Changing a nanobody against an SgcJ/EcaC family oxidoreductase

A glutamate on a strand of the target offers a negative charge in a mostly uncharged binding site, which also takes in a hydrophobic helical patch and an alanine-rich loop. The target is an SgcJ/EcaC family oxidoreductase from Myxococcia, possibly a single domain of it, and the binder is a nanobody. Every structure and outcome here is computed, and nothing has been measured.

Target sequence: MTNEAKDLKAIERLREADVAASKAYDAEGLAALFTDDAVALGPGQPPVRGIAAIRAGLRRMVASLDIEVLDYKETFEETLLFGDTAVEWGRIEGTERPRGGVEVSTSRVHVMRVLRRLPDGSWRIHRTIYAPAAAQEDR

Starting nanobody: QVQLVESGGGLVQPGRSLRLSCAASGYSLRFNTLAWYRQAPGKQRELVASIDSWVLTNYADSVKGRFTISRDNGKNTVYLQMNSLKPEDTAVYYCNVQFQDYWGQGTQVTVSS

Here is the predicted structure of the unmutated complex.
Amino acid sequence: MTNEAKDLKAIERLREADVAASKAYDAEGLAALFTDDAVALGPGQPPVRGIAAIRAGLRRMVASLDIEVLDYKETFEETLLFGDTAVEWGRIEGTERPRGGVEVSTSRVHVMRVLRRLPDGSWRIHRTIYAPAAAQEDR
Amino acid sequence: QVQLVESGGGLVQPGRSLRLSCAASGYSLRFNTLAWYRQAPGKQRELVASIDSWVLTNYADSVKGRFTISRDNGKNTVYLQMNSLKPEDTAVYYCNVQFQDYWGQGTQVTVSS
């Protein structure tokens, strides 16, 4: 029974944990989703290498958020399995406003990531890159 | 409509401080790298500081230790704290959302006796 279906279900659990930790501003929960040697890439920044740097970055990011998350959604258009490695791409979309305020802002990012299966059968983010979309997705 | 509005510039004496703000509307800054650039008369625009969505900062050598870039995603705003100002810091300062080609109109900073 250990086959592609079991791995895809475990990847879905990773996605669910990602969304939950993101909504809760849970930096430790987010950090737990990465491999020890993960690399995160973003626009205009040097690579963030390894879990120590990723954890520190996530803690800073969460501490800088003083917003009310109204909606947060991940949509993956494609997930490809290659044994203990998966590649997926899609988008992350969010709606937020200042805490106690009224002005709503939207955010949209394209994301591609490489996932790895750990010995215990769970999956983690091994490589990730994101690119923020323009204010209107149609150009 | 995306708008970036800088404020906080002015005329100050050397050694004093200013705090610049850049507020965005029509676009969430949350996942973007934000930057301050400056342009002095007759010179090319130069990067002063940048800050990514993970709050990793980068500074031009000429401002390290004196300037601090920060962001407040709750206010959709990026800041530049400028301490120990020198006459060579005199310039128009622009905020920028990197890779999206969004720019503010600029705010003048003048440092002179």
């Amino acid at each position: 029974m250990t086959n592609e279906a079991k791995d895809l279900k475990a990847i879905e659990r990773l996605r669910e944990a990602d969304v939950a930790a993101s909504k809760a501003y849970d930096a430790e929960g987010l950090a737990a989703l990465f491999t020890d040697d993960a690399v995160a890439l973003g626009p205009g920044q040097p690579p963030v290498r390894g879990i120590a740097a990723i954890r520190a970055g996530l803690r800073r990011m969460v501490a800088s958020l003083d917003i009310e998350v109204l909606d947060y959604k991940e949509t993956f258009e494609e997930t490809l399995l290659f044994g203990d490695t998966a590649v997926e791409w899609g988008r992350i979309e969010g709606t937020e406003r200042p805490r106690g305020g009224v002005e709503v802002s939207t955010s949209r990012v394209h994301v591609m990531r490489v996932l790895r299966r750990l010995p215990d059968g769970s999956w983690r983010i091994h490589r990730t890159i994101y690119a923020p979309a323009a204010a209107q997705e149609d150009r | 409509q995306v708008q970036l509005v800088e404020s906080g510039g002015g005329l100050v004496q050397p050694g004093r401080s200013l705090r610049l703000s850049c507020a965005a509307s029509g676009y969430s800054l949350r996942f973007n790298t934000l930057a301050w650039y400056r342009q002095a008369p007759g010179k090319q625009r130069e990067l002063v500081a940048s800050i990514d969505s993970w709050v990793l900062t980068n500074y031009a050598d000429s401002v390290k230790g004196r300037f601090t870039i920060s962001r407040d995603n709750g206010k959709n705003t990026v800041y530049l704290q400028m301490n120990s100002l020198k006459p060579e810091d005199t310039a128009v300062y622009y905020c920028n959302v990197q890779f999206q080609d969004y720019w503010g109109q600029g705010t003048q900073v003048t440092v002179s006796s």

Numbering runs sequentially along each chain and follows no antibody scheme. All changes are in the binder, and each mutant is made from the running best and compared with it.

The first mutant is S28Y/N32F, in CDR1. S28 hydrogen-bonds to target E96 and rests against target S107, while N32 touches target P132. The pair ranks worse, and no reliable placement of the nanobody emerges. Two rings may be too bulky here, but neither can be blamed individually.

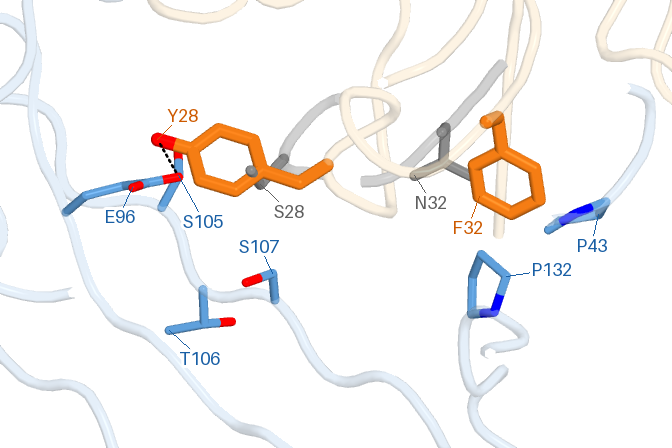
S28Y/N32F near target E96, S107 and P132, with old side chains gray, new ones orange and target residues blue. In every panel, a dashed line is a polar contact in that particular model; the discussion ignores those that don't recur across predictions.

F99Y adds a hydroxyl to a CDR3 ring lying against target P43 and G44. Predicted affinity is about the same, so F99 stays. The tyrosine keeps those contacts and hydrogen-bonds to the G44 backbone. Such a bond may only repay the cost of giving up water.

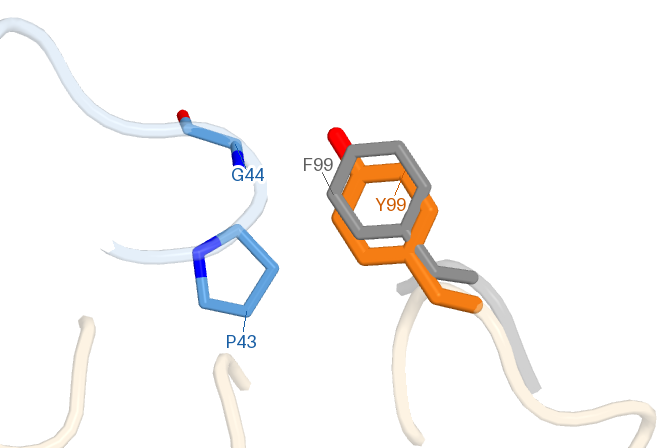
F99Y beside target P43 and G44.

Q100V replaces a CDR3 glutamine that hydrogen-bonds to the backbone of target P132 and touches target A134. This is predicted to improve binding, and Q100V becomes the running best. Valine keeps the A134 contact without the hydrogen bond. Binder F99 trades target G44 for A131, and binder T33 loses its bond to target P43. A compact nonpolar group probably suits this alanine-rich loop better than a flexible amide.

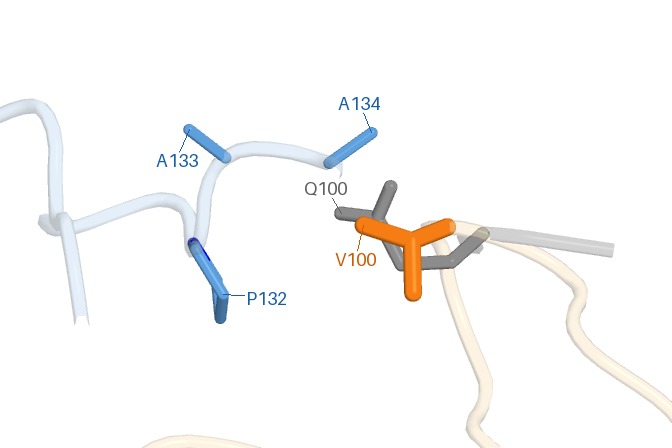
Q100V with target P132, A133 and A134.

D52T/V100F changes D52 in CDR2, which touches target Q45, and V100, which touches target A134. The mutant is expected to reduce affinity. T52 hydrogen-bonds to Q45 and F100 spreads over target P132 to A134, but binder Y27 loses A134 and binder F99 loses A131. The ring may displace its neighbors, though the two changes cannot be separated.

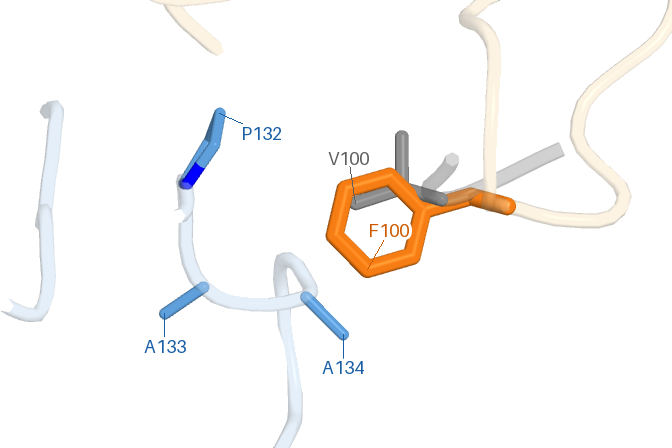
V100F with target P132, A133 and A134.

R30P replaces the CDR1 arginine that forms a salt bridge with target E96. It ranks far worse, with no dependable model of the complex. Proline cannot pair with the glutamate, and it may also distort the loop.

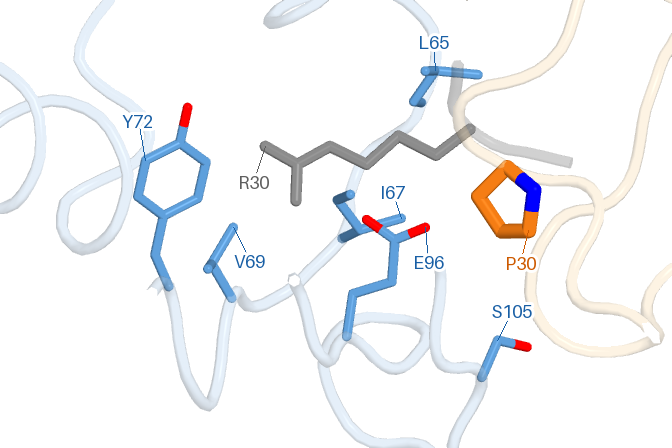
R30P near target L65, I67 and E96.

Y27K alters a CDR1 tyrosine that hydrogen-bonds to the backbone of target A133 and covers A134 and A135. Predicted affinity is lower. The lysine only grazes target Q136, and binder S28, L56 and F99 each lose contact with parts of the target. A flexible, charged chain seems a poor substitute for a flat ring against alanines.

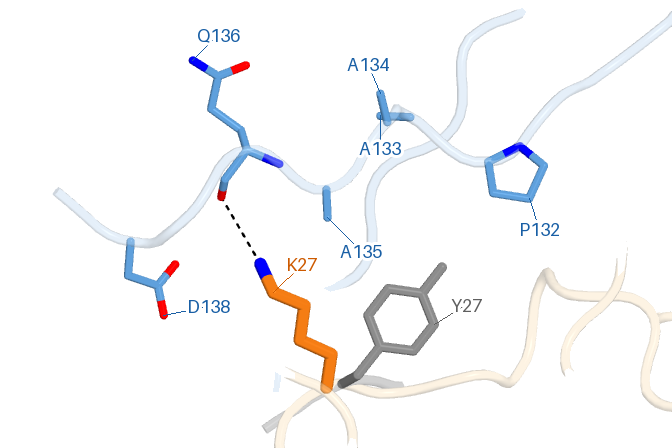
Y27K along the target stretch from P132 to Q136.

N32R puts a long, charged side chain where asparagine touches target P132. The change is predicted to impair binding severely, and the nanobody has no convincing placement. As with the earlier mutant containing N32F, limited room is a plausible reason.

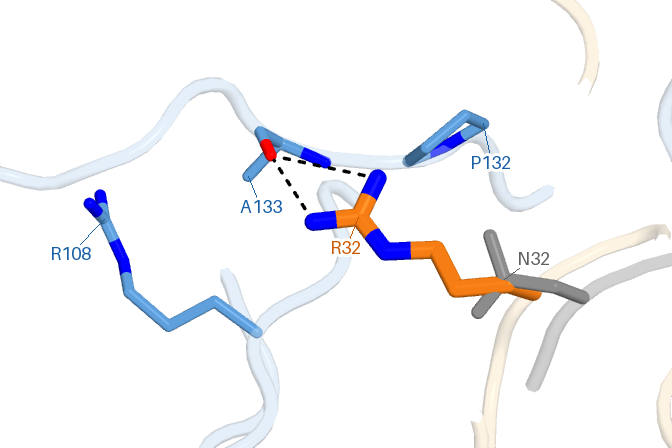
N32R near target R108, P132 and A133.

N32W/W54H combines a change beside target P132 with one in CDR2. W54 lies among target A40, V48, I54, G57 and L58, and its backbone hydrogen-bonds to target R60. Predicted affinity is much lower, and the binding geometry becomes uncertain. Tryptophan may crowd position 32, histidine may be too polar for the hydrophobic patch, or both.

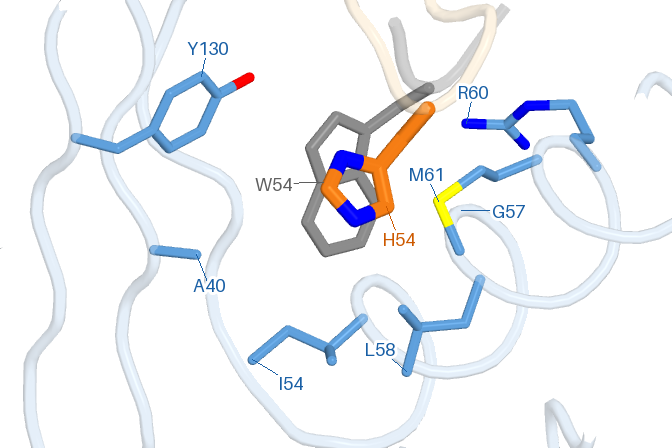
W54H among target I54, G57, L58, R60 and M61.

S28A removes the hydroxyl from the serine that bonds to target E96 and rests against target S107. It is expected to enhance affinity and joins Q100V in the running best. The alanine touches target E96 and S105, and its backbone hydrogen-bonds to that of target T106. Binder W54 also gains contact with target M61 and a bond to Y130. A small side chain may let CDR1 settle against the strand, making the serine's bond dispensable.

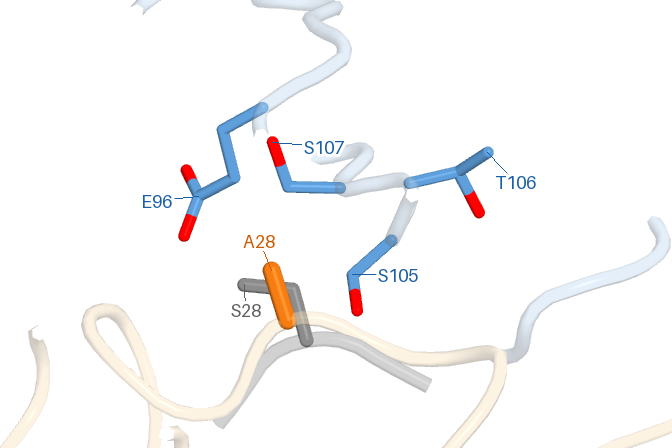
S28A with target E96, S105, T106 and S107.

D52S shortens and neutralizes the aspartate touching target Q45. The ranking is essentially unchanged, and D52 is kept. Serine hydrogen-bonds to Q45, and binder T33 regains its bond to target P43. The negative charge appears unnecessary, and extra hydrogen bonds again bring no clear gain.

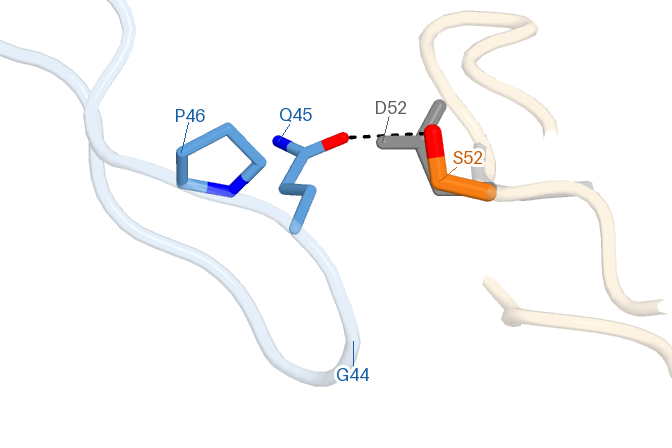
D52S beside target G44, Q45 and P46.

R30K exchanges one positive residue for another, where arginine now touches target I67 as well as pairing with E96. This mutant ranks worse. Lysine keeps the salt bridge but loses I67. Charge alone is apparently insufficient, and arginine's longer reach and broad, flat tip may matter too.

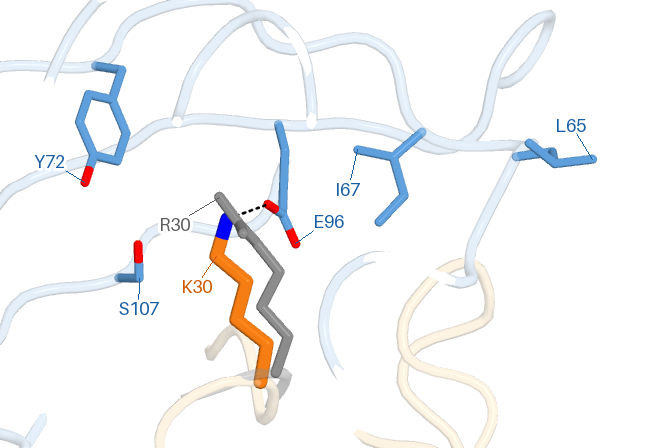
R30K near target I67 and E96.

Y102L replaces a CDR3 tyrosine that lies against target A134 and hydrogen-bonds to the A135 backbone. The change is predicted to diminish binding. Leucine makes no lasting contact with the target, and binder W54 and F99 lose target Y130 and A131, respectively. Leucine probably lacks the reach, and it has no hydroxyl to offer.

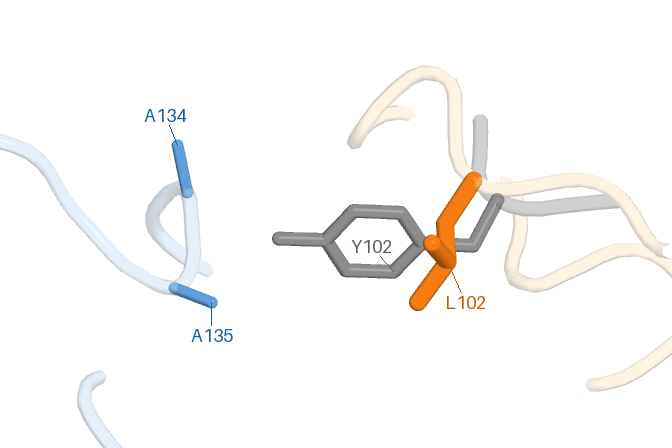
Y102L beside target A134 and A135.

R30T puts a short polar residue in place of the arginine that meets target I67 and E96. Predicted affinity is far lower. Threonine hydrogen-bonds to E96, but the salt bridge and the I67 contact are gone, and binder D72 comes close to the like-charged target D66. Together with lysine and proline, this suggests that both charge and reach count.

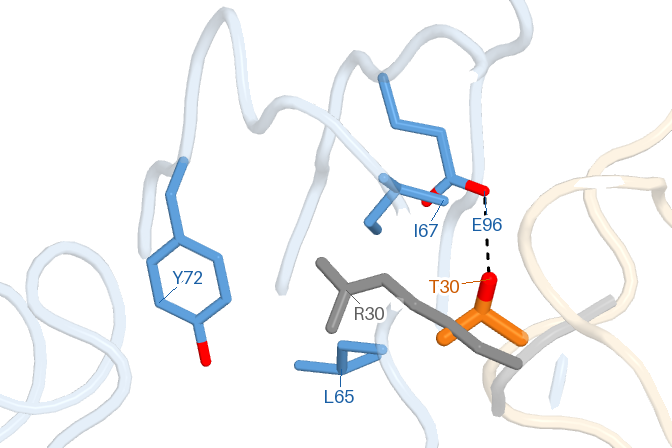
R30T near target I67 and E96.

Y27V swaps the tyrosine lying along target A133 to A135 for a small branched residue. It is expected to reduce affinity sharply. Valine leaves that loop and merely brushes target S105 and T106, while binder W54 loses target V48, M61 and Y130. Since lysine also fares poorly, the tyrosine's ring and hydrogen bond may help position the whole nanobody.

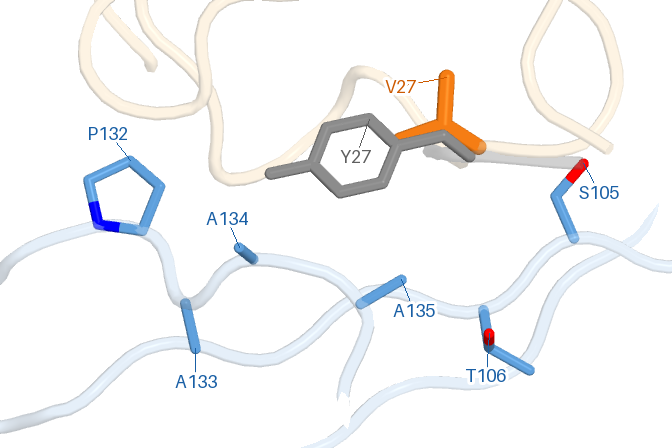
Y27V with target S105, T106 and A133 to A135.

D52K/Y102W reverses the charge next to target Q45 and enlarges the ring at target A134 and A135. The pair ranks far worse, and the model settles on no trustworthy arrangement. Lysine may be too long, and tryptophan lacks the tyrosine hydroxyl, but either change could be responsible.

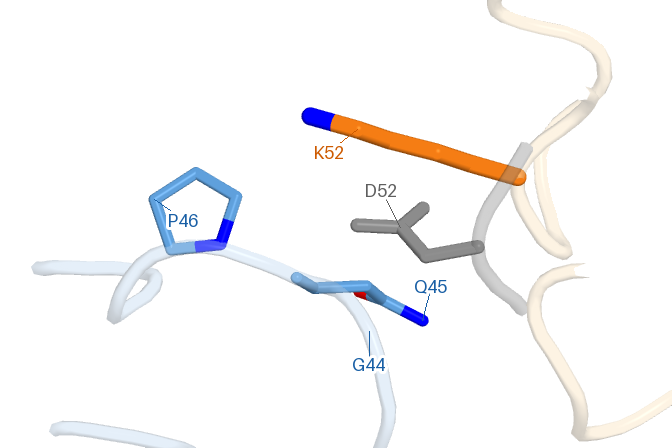
D52K near target G44, Q45 and P46.

D52Y brings a ring to the position touching target Q45. It is predicted to impair binding greatly. The tyrosine lies along target G44, Q45 and P46 and bonds to the G44 backbone, while binder R30 loses target I67. The added contacts do not explain the drop, although bulk here might shift the nanobody unfavorably.

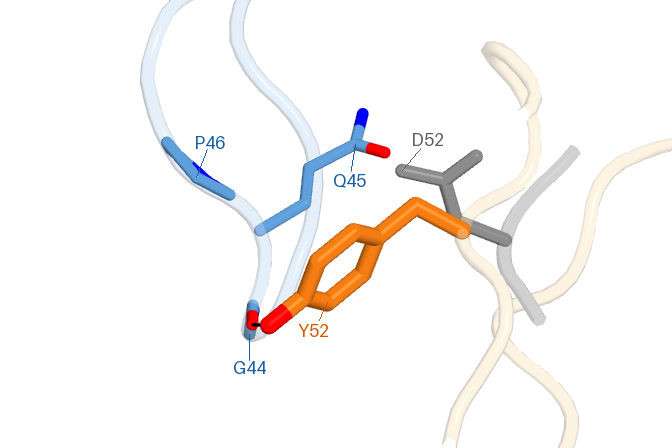
D52Y beside target G44, Q45 and P46.

W54F/L56M makes two changes in CDR2. W54 occupies the patch formed by target A40, V48, I54, G57, L58 and M61, bonding to Y130 and, through its backbone, to R60. L56 only skims target R60. The mutant is predicted to boost binding and becomes the running best. F54 retains V48, G57, L58, M61 and the R60 bond but gives up A40, I54 and Y130, while M56 remains marginal. Binder G26 gains a backbone bond to target T106. The smaller ring may seat more easily, but neither change is tested alone.

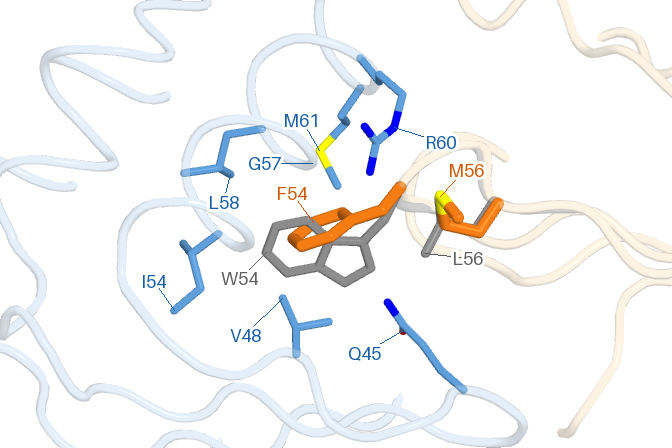
W54F/L56M with target V48, G57, L58, R60 and M61.

The overall best design carries S28A, W54F, L56M and Q100V. It ranks far better than the start, and its predicted interface is moderately confident.

Final nanobody: QVQLVESGGGLVQPGRSLRLSCAASGYALRFNTLAWYRQAPGKQRELVASIDSFVMTNYADSVKGRFTISRDNGKNTVYLQMNSLKPEDTAVYYCNVQFVDYWGQGTQVTVSS

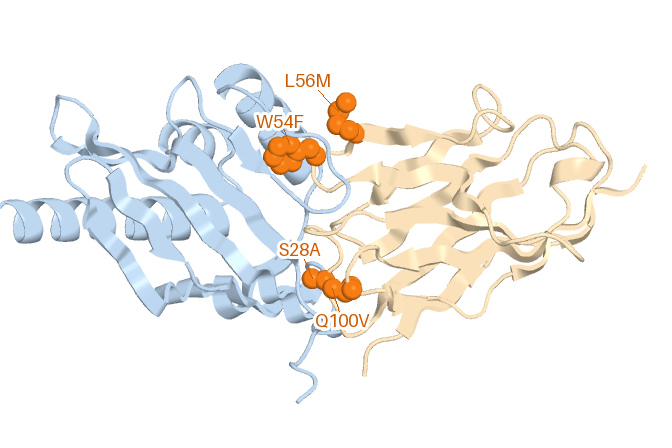
The whole final complex, with the target pale blue, the binder pale orange and side chains that differ from the start as orange spheres.

Against this target, the predictions favor arginine at binder position 30, pairing with target E96 and reaching I67. They favor alanine at 28, where CDR1 forms backbone bonds with target T106. Along target A133 to A135, they favor tyrosines at binder 27 and 102, with a compact nonpolar valine at 100. The hydrophobic patch around target V48, L58 and M61 takes a large aromatic residue at binder 54, with phenylalanine preferred when accompanied by M56. Binder 99 accepts phenylalanine or tyrosine against target P43. Binder F31 against target V109 and S53 bonding to target Y130 also form part of the interface, but are never varied.

The predictions argue against replacing binder R30, even with lysine, and against removing the rings at 27 and 102. They also discourage bulk at 32 and 52, where asparagine and either aspartate or serine, respectively, fit well. An extra hydrogen bond is not enough to earn a better ranking, and every advance here comes in a mutant that trades a side-chain hydrogen bond for a smaller, less polar residue.